# Shaping a minibinder for a bacterial four-helix bundle protein

The target, a bacterial four-helix bundle protein: MRSHKDLVVWQKSIDMVSEIYRLTKSYPEDQKFGLVSQMQRASVSIPANIAEGYGRHATKEYSYFLRIALGSLAELDALITISRKLSYLPVEECSKLEAQLGTIGKMFYALHKRIH

The starting binder, 69 residues long: MTPFQRMTPEQKAEVLELFRKSQAAFFKLMDMYKRRGEVSQEEAFAQPREYNRLLNLMQAAYNRGVASQ

Here is the predicted structure of the unmutated complex.
Amino acid sequence: MRSHKDLVVWQKSIDMVSEIYRLTKSYPEDQKFGLVSQMQRASVSIPANIAEGYGRHATKEYSYFLRIALGSLAELDALITISRKLSYLPVEECSKLEAQLGTIGKMFYALHKRIH
Amino acid sequence: MTPFQRMTPEQKAEVLELFRKSQAAFFKLMDMYKRRGEVSQEEAFAQPREYNRLLNLMQAAYNRGVASQ
């Protein structure tokens, strides 16, 4: 391992991007510029900030980018809940996504704790 | 009518073009992510930033259209 691409948390986060795209394709057209765009942006922010943080030498800079990624994870979780309440996502898909987010979140918590 | 439906044809065209560009960048990102270990570090930094840039432009155009109503 010599780059962010070897991190399991990064690998799981990029799988999430594809899953969010697949699931938001069926959302109503009027959500393209709102909820769909917000979910897709939040999903991309996670692996993008892992990559940015991993390329840094200083622990403080790495921690900064991980906190941004964690915030995006929380945002995505909220948007999945909204999607369920609006009936845009079946309960089964929401439960699956929430489990995936939980796994990623535990990895971030472990990384954050080691740095601080 | 949705806020988008109430926009002028010019406002709609701007939002749709920027949305199209942002979605094209999103597809490039997803294609990049499918290659996992073959992705260069330069690509891994550049493509999310380009996606964010285009999405920000689309959101600004959308917000201006809504504000003009």

The site runs along the target's helices, where nonpolar Trp10, Ile14, Val17, Val44 and Ala48 lie among polar and charged residues such as Tyr21, Arg41 and Glu52. A target loop adds Phe33. The binder covers this surface mainly with its helices 1 and 2.

Structures and outcomes here are all computed predictions, with nothing measured in a lab. Each mutant is made from, and compared with, the current lead, meaning the best design so far. Residues below belong to the binder unless marked as the target's.

## 1. What do Ala44 to Val, Arg49 to Glu and Leu55 to Ser do together?

The mutant ranks far lower, with no reliable placement on the target. Among these helix 2 mutations, serine gives up the leucine that rests against target Arg41, and glutamate could repel target Glu52. Either might hurt, but neither is tested alone.

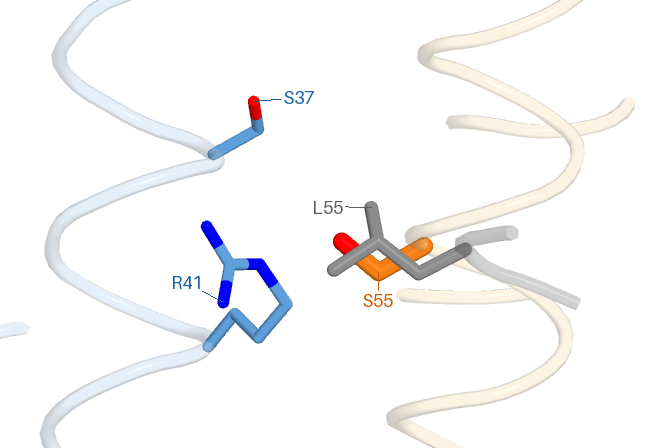
Leu55 to Ser, with the old side chain gray, the new one orange, and target Ser37 and Arg41 blue. Here and below, any dashes link polar atoms that lie close in one sampled model; the discussion ignores those that don't recur across predictions.

## 2. How does Ala44 to Ser fare?

It ranks about the same. Alanine on helix 2 only grazes target His4, and serine grazes target His4 and Lys5, so the added hydroxyl seems to contribute little.

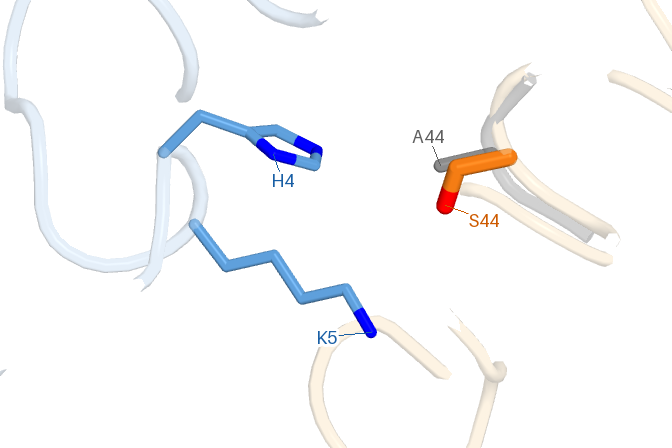
Ala44 to Ser beside target His4 and Lys5.

## 3. What follows from Ser40 to Tyr?

The design ranks far lower. This loop serine lies at the fringe of the interface, by target Lys5, and with tyrosine the complex cannot be modelled confidently. The loop may need a small residue, though so faint a contact does not explain the drop.

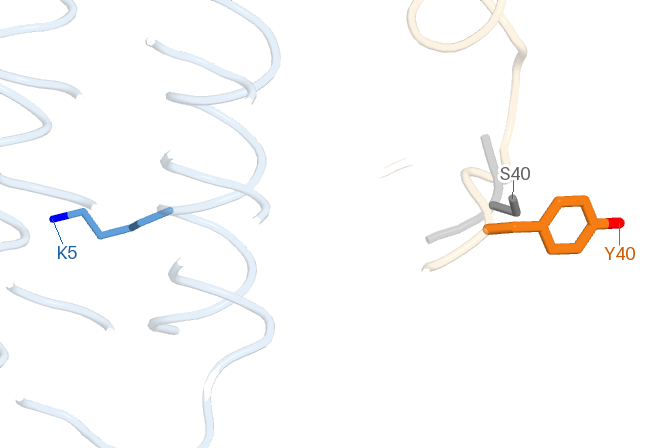
Ser40 to Tyr near target Lys5.

## 4. Do Thr2 to His, Gly37 to Tyr and Val39 to Tyr change the ranking?

Hardly at all, so these loop mutations are left behind. His2 hydrogen-bonds to target Asp30, which threonine only brushes. Both tyrosines lean on target Lys5, and Tyr37 hydrogen-bonds to target Asp6. Losses elsewhere, including Tyr33 against target Val17, may offset these gains.

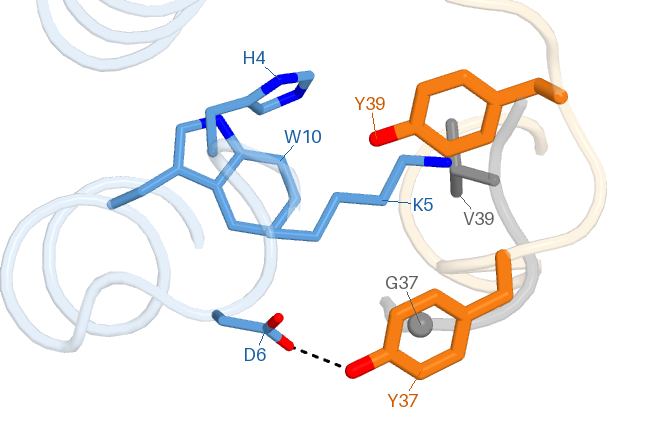
Val39 to Tyr and Gly37 to Tyr with target His4, Lys5, Asp6 and Trp10.

## 5. What about Phe4 to Leu, Ala44 to Val and Arg49 to Leu?

This combination ranks far lower and yields no dependable pose. It removes a loop ring that meets target Phe33 and alters helix 2 residues lying lightly against target His4 and Glu52. Mutant 1 also introduces Val44 and removes Arg49, making both changes suspects without isolating either.

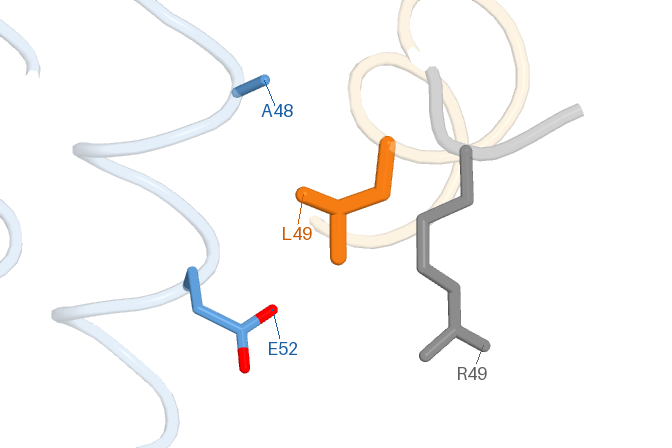
Arg49 to Leu beside target Ala48 and Glu52.

## 6. Where does Gln23 to Ser rank?

Far lower, and the binder's position becomes uncertain. Gln23 on helix 1 only skims target Tyr21 and Gln40, so its contacts offer little explanation. A lightly engaged residue is not necessarily free to change.

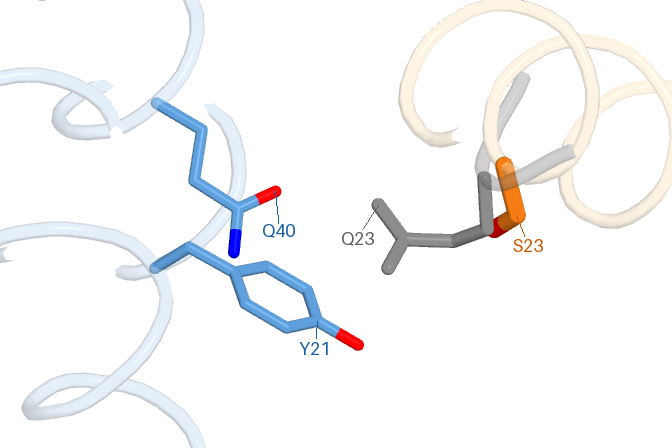
Gln23 to Ser with target Tyr21 and Gln40.

## 7. What does Gln41 to Asp bring?

The rank stays about level, and the starting design remains the current lead. Glutamine, early in helix 2, has no steady partner, whereas aspartate forms a salt bridge with target Lys5. Such pairs often add little when exposed to water, and Tyr33 also loses contact with target Val17.

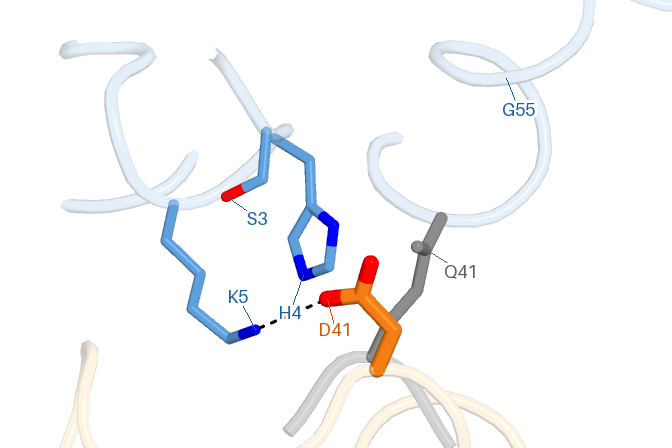
Gln41 to Asp near target Ser3, His4, Lys5 and Gly55.

## 8. How does the design respond to Asn52 to Leu?

It ranks higher and becomes the current lead. Asparagine on helix 2 scarcely reaches target Arg41, while leucine settles against target Arg41 and Val44. A nonpolar side chain probably suits the valine and the arginine's hydrocarbon stem. Other contacts adjust, with Met30 moving from target Tyr21 to target Ser18.

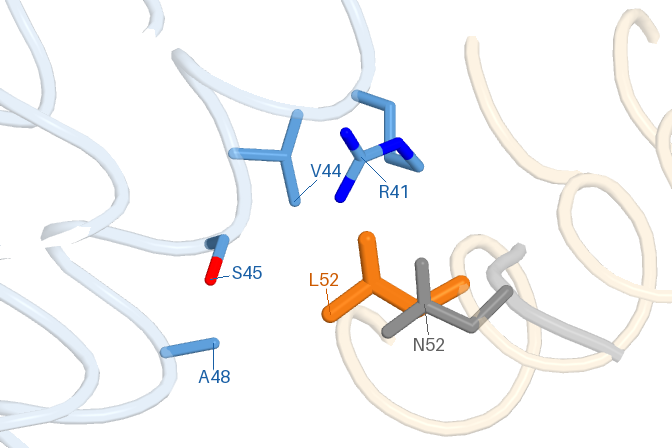
Asn52 to Leu among target Arg41, Val44, Ser45 and Ala48.

## 9. Does Tyr62 to Phe matter?

The ranking is essentially unchanged, so tyrosine stays. Either ring on helix 2 lies against target Phe33, suggesting that the hydroxyl is dispensable.

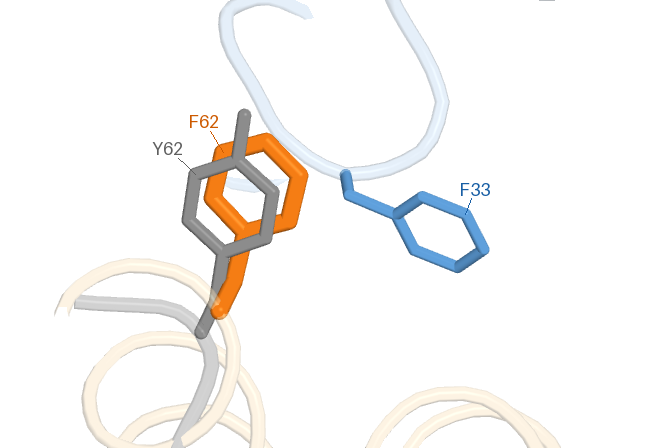
Tyr62 to Phe beside target Phe33.

## 10. What happens with Tyr51 to Leu?

This mutant ranks far higher and takes over as the current lead, keeping Leu52. Both side chains touch target Val44 from helix 2, but the binder shifts. Leu29 moves from target Val44 to target Ile14, and Tyr33 gains packing and a hydrogen bond to the backbone at target Gln11. Phe26 leaves target Val44, and Phe27 leaves target Tyr21. The smaller leucine plausibly lets the helices seat in a better-fitting arrangement.

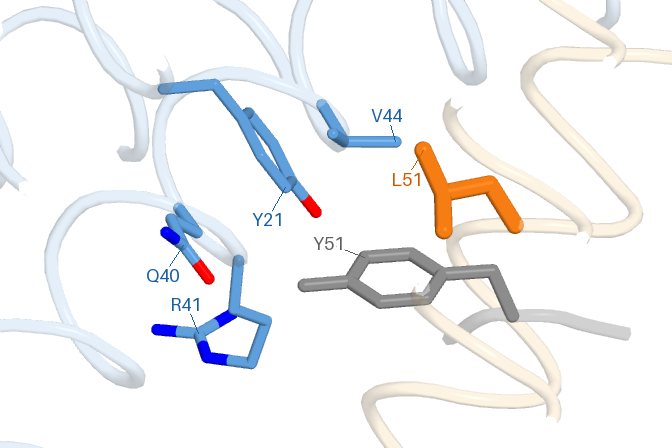
Tyr51 to Leu with target Tyr21, Gln40, Arg41 and Val44.

## 11. How do Arg36 to Thr, Gln41 to Met and Leu52 to Tyr fare?

Together they rank far lower, leaving no trustworthy pose. In the current lead, Leu52 fits against target Ser45 and Ala48, where tyrosine may be too bulky. Methionine also cannot keep the hydrogen bond from Gln41 to target Tyr54 in its present form, while loop residue Arg36 merely grazes target Gln11. The cause cannot be pinned on one mutation.

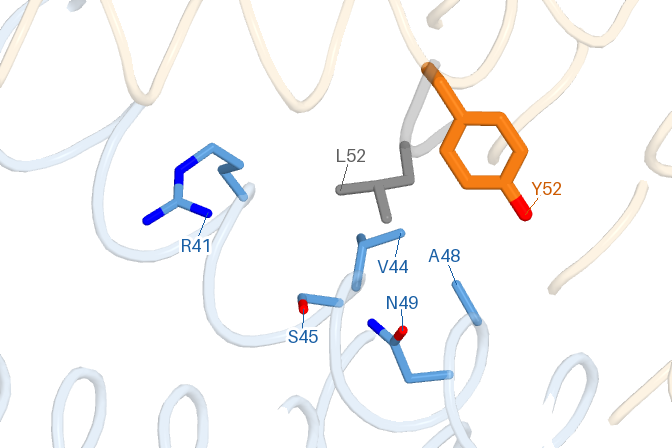
Leu52 to Tyr, laid onto the earlier design's pose, with target Arg41, Val44, Ser45, Ala48 and Asn49.

## 12. What is the effect of Phe26 to Tyr?

The result ranks far lower. Phenylalanine on helix 1 sits against target Val17 and Tyr21, but with tyrosine the binder moves and residue 26 has no consistent partner. The hydroxyl may be awkward to accommodate in this particular design, though the contacts do not show why.

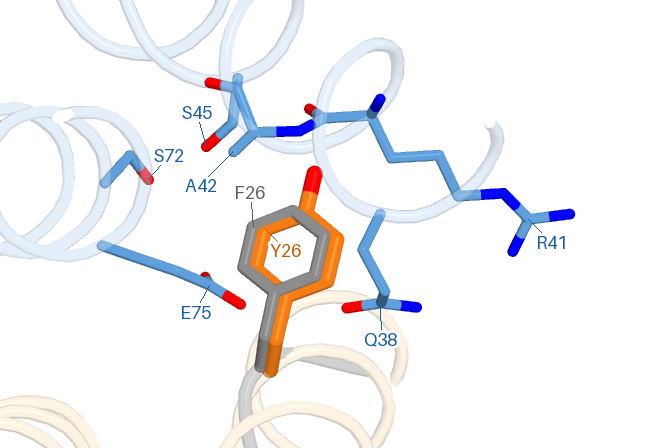
Phe26 to Tyr, with the old binder laid onto the new pose, near target Gln38, Arg41, Ala42, Ser45, Ser72 and Glu75.

## 13. Where do Leu29 to Val, Met30 to Phe and Leu52 to Ile leave the design?

Far lower in rank, without a convincing pose. Leu29 and Met30 on helix 1 meet target Ile14 and Ser18, respectively, and Leu52 meets target Ser45 and Ala48. Valine and isoleucine branch near the backbone and favor helices less than leucine, while phenylalanine is bulkier than methionine. Any of these could spoil the fit.

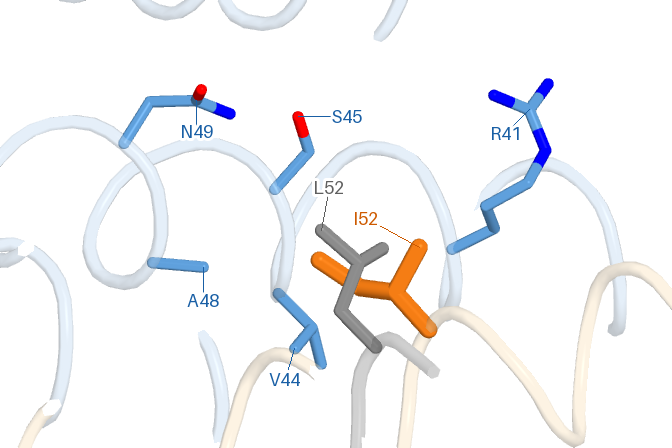
Leu52 to Ile among target Arg41, Val44, Ser45, Ala48 and Asn49.

## 14. What comes of Phe19 to Asp, Tyr33 to Asp and Pro48 to Ala?

The mutant ranks higher, and all three mutations pass into the current lead. On helix 1, Asp19 trades packing against target Lys32 and Phe33 for a salt bridge with that lysine. Asp33 still touches target Ile14 and hydrogen-bonds to target Gln11, but loses target Trp10 and sits near the like charge of target Asp15.

Ala48 retains only target Trp10 from proline's broader contacts, although removing proline may steady helix 2. Arg36 also gains a hydrogen bond to target Gln11. Which mutation drives the gain is unresolved.

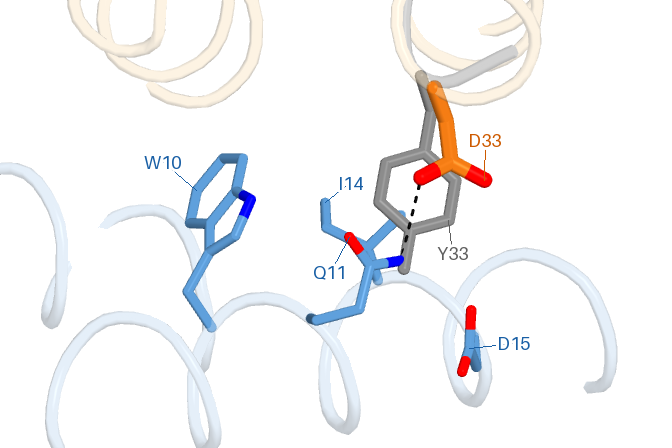
Tyr33 to Asp with target Trp10, Gln11, Ile14 and Asp15.

## 15. How does Leu55 to Gln compare?

It comes out about even and is not kept. Glutamine preserves this helix 2 position's packing against target Arg41 and Val44 and adds a hydrogen bond to target Tyr21. The cost of taking an amide out of water may cancel that benefit.

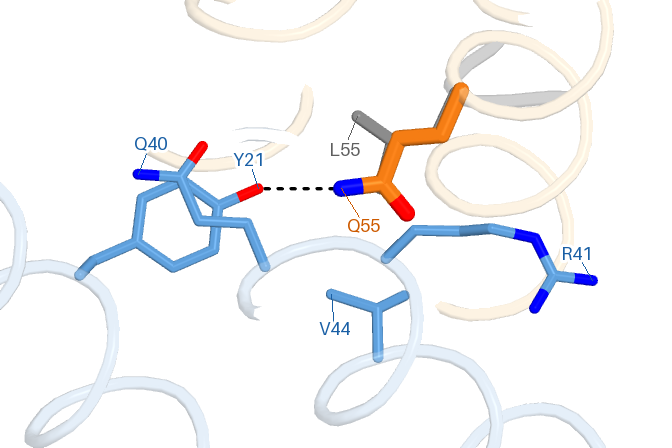
Leu55 to Gln beside target Tyr21, Gln40, Arg41 and Val44.

## 16. What does Phe4 to Tyr do?

It leaves the rank much as it is, and phenylalanine stays. Both rings reach target Phe33 from the loop, which seems to be what counts. Arg36 loses its hydrogen bond to target Gln11 at no evident cost.

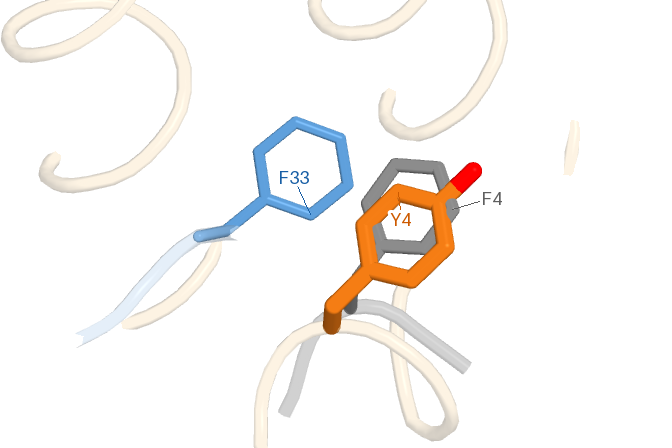
Phe4 to Tyr beside target Phe33.

## 17. How does Gln41 to Asp fare in the current lead?

Again it ranks about the same and is set aside. Glutamine now rests on target Leu7, which the shorter aspartate only brushes, so this contact appears to matter little.

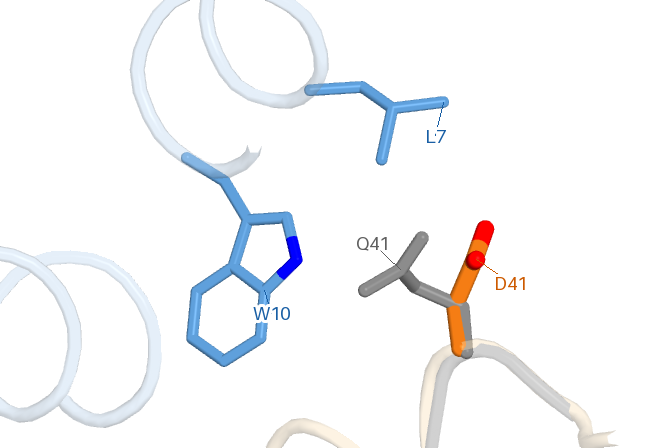
Gln41 to Asp near target Leu7 and Trp10.

## 18. What does Phe26 to Tyr do in the current lead?

This time the rank holds about steady, and phenylalanine is retained. Tyrosine keeps the ring's contacts with target Val17 and Tyr21. The contrast with mutant 12 suggests that the intervening mutations make the pose more tolerant of a hydroxyl.

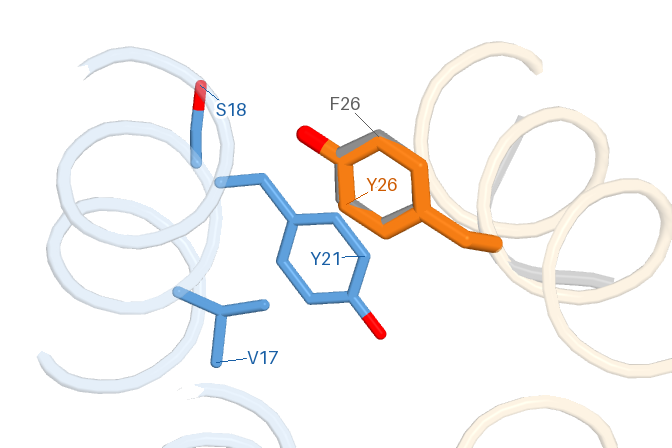
Phe26 to Tyr with target Val17, Ser18 and Tyr21.

## Which design ranks highest?

Mutant 14 is the best overall, ranking far higher than the start with a confidently predicted interface. It carries Phe19 to Asp, Tyr33 to Asp, Pro48 to Ala, Tyr51 to Leu and Asn52 to Leu.

Its sequence: MTPFQRMTPEQKAEVLELDRKSQAAFFKLMDMDKRRGEVSQEEAFAQARELLRLLNLMQAAYNRGVASQ

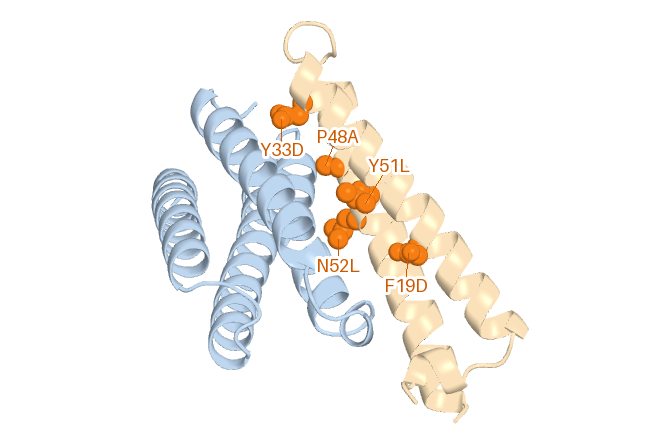
The final complex, with the target pale blue, the binder pale orange, and side chains that differ from the start as orange spheres.

## What does this target want from a binder?

The predictions most clearly favor leucines at binder positions 51 and 52, facing target Val44, Ser45 and Ala48. Beside them, position 55 accepts leucine or glutamine. The modelled interface also rests on a ring at 26 against target Val17 and Tyr21, Leu29 against target Ile14, and Phe45 against target Leu7, Trp10, Ala51 and Tyr54. Rings at 4 and 62 join Val15 and Met58 around target Phe33.

Asp19, Asp33 and Ala48 are favored as a set, with the aspartates meeting target Lys32 and Gln11. Extra polar contacts near the target's N-terminus bring no clear gain.

The predictions argue against tyrosine at 40 and serine at 23, and tyrosine at 26 depends on the surrounding design. They also disfavor the combinations that pair Val44 with loss of Arg49, or that put tyrosine or isoleucine at 52, although those mutations are never judged alone.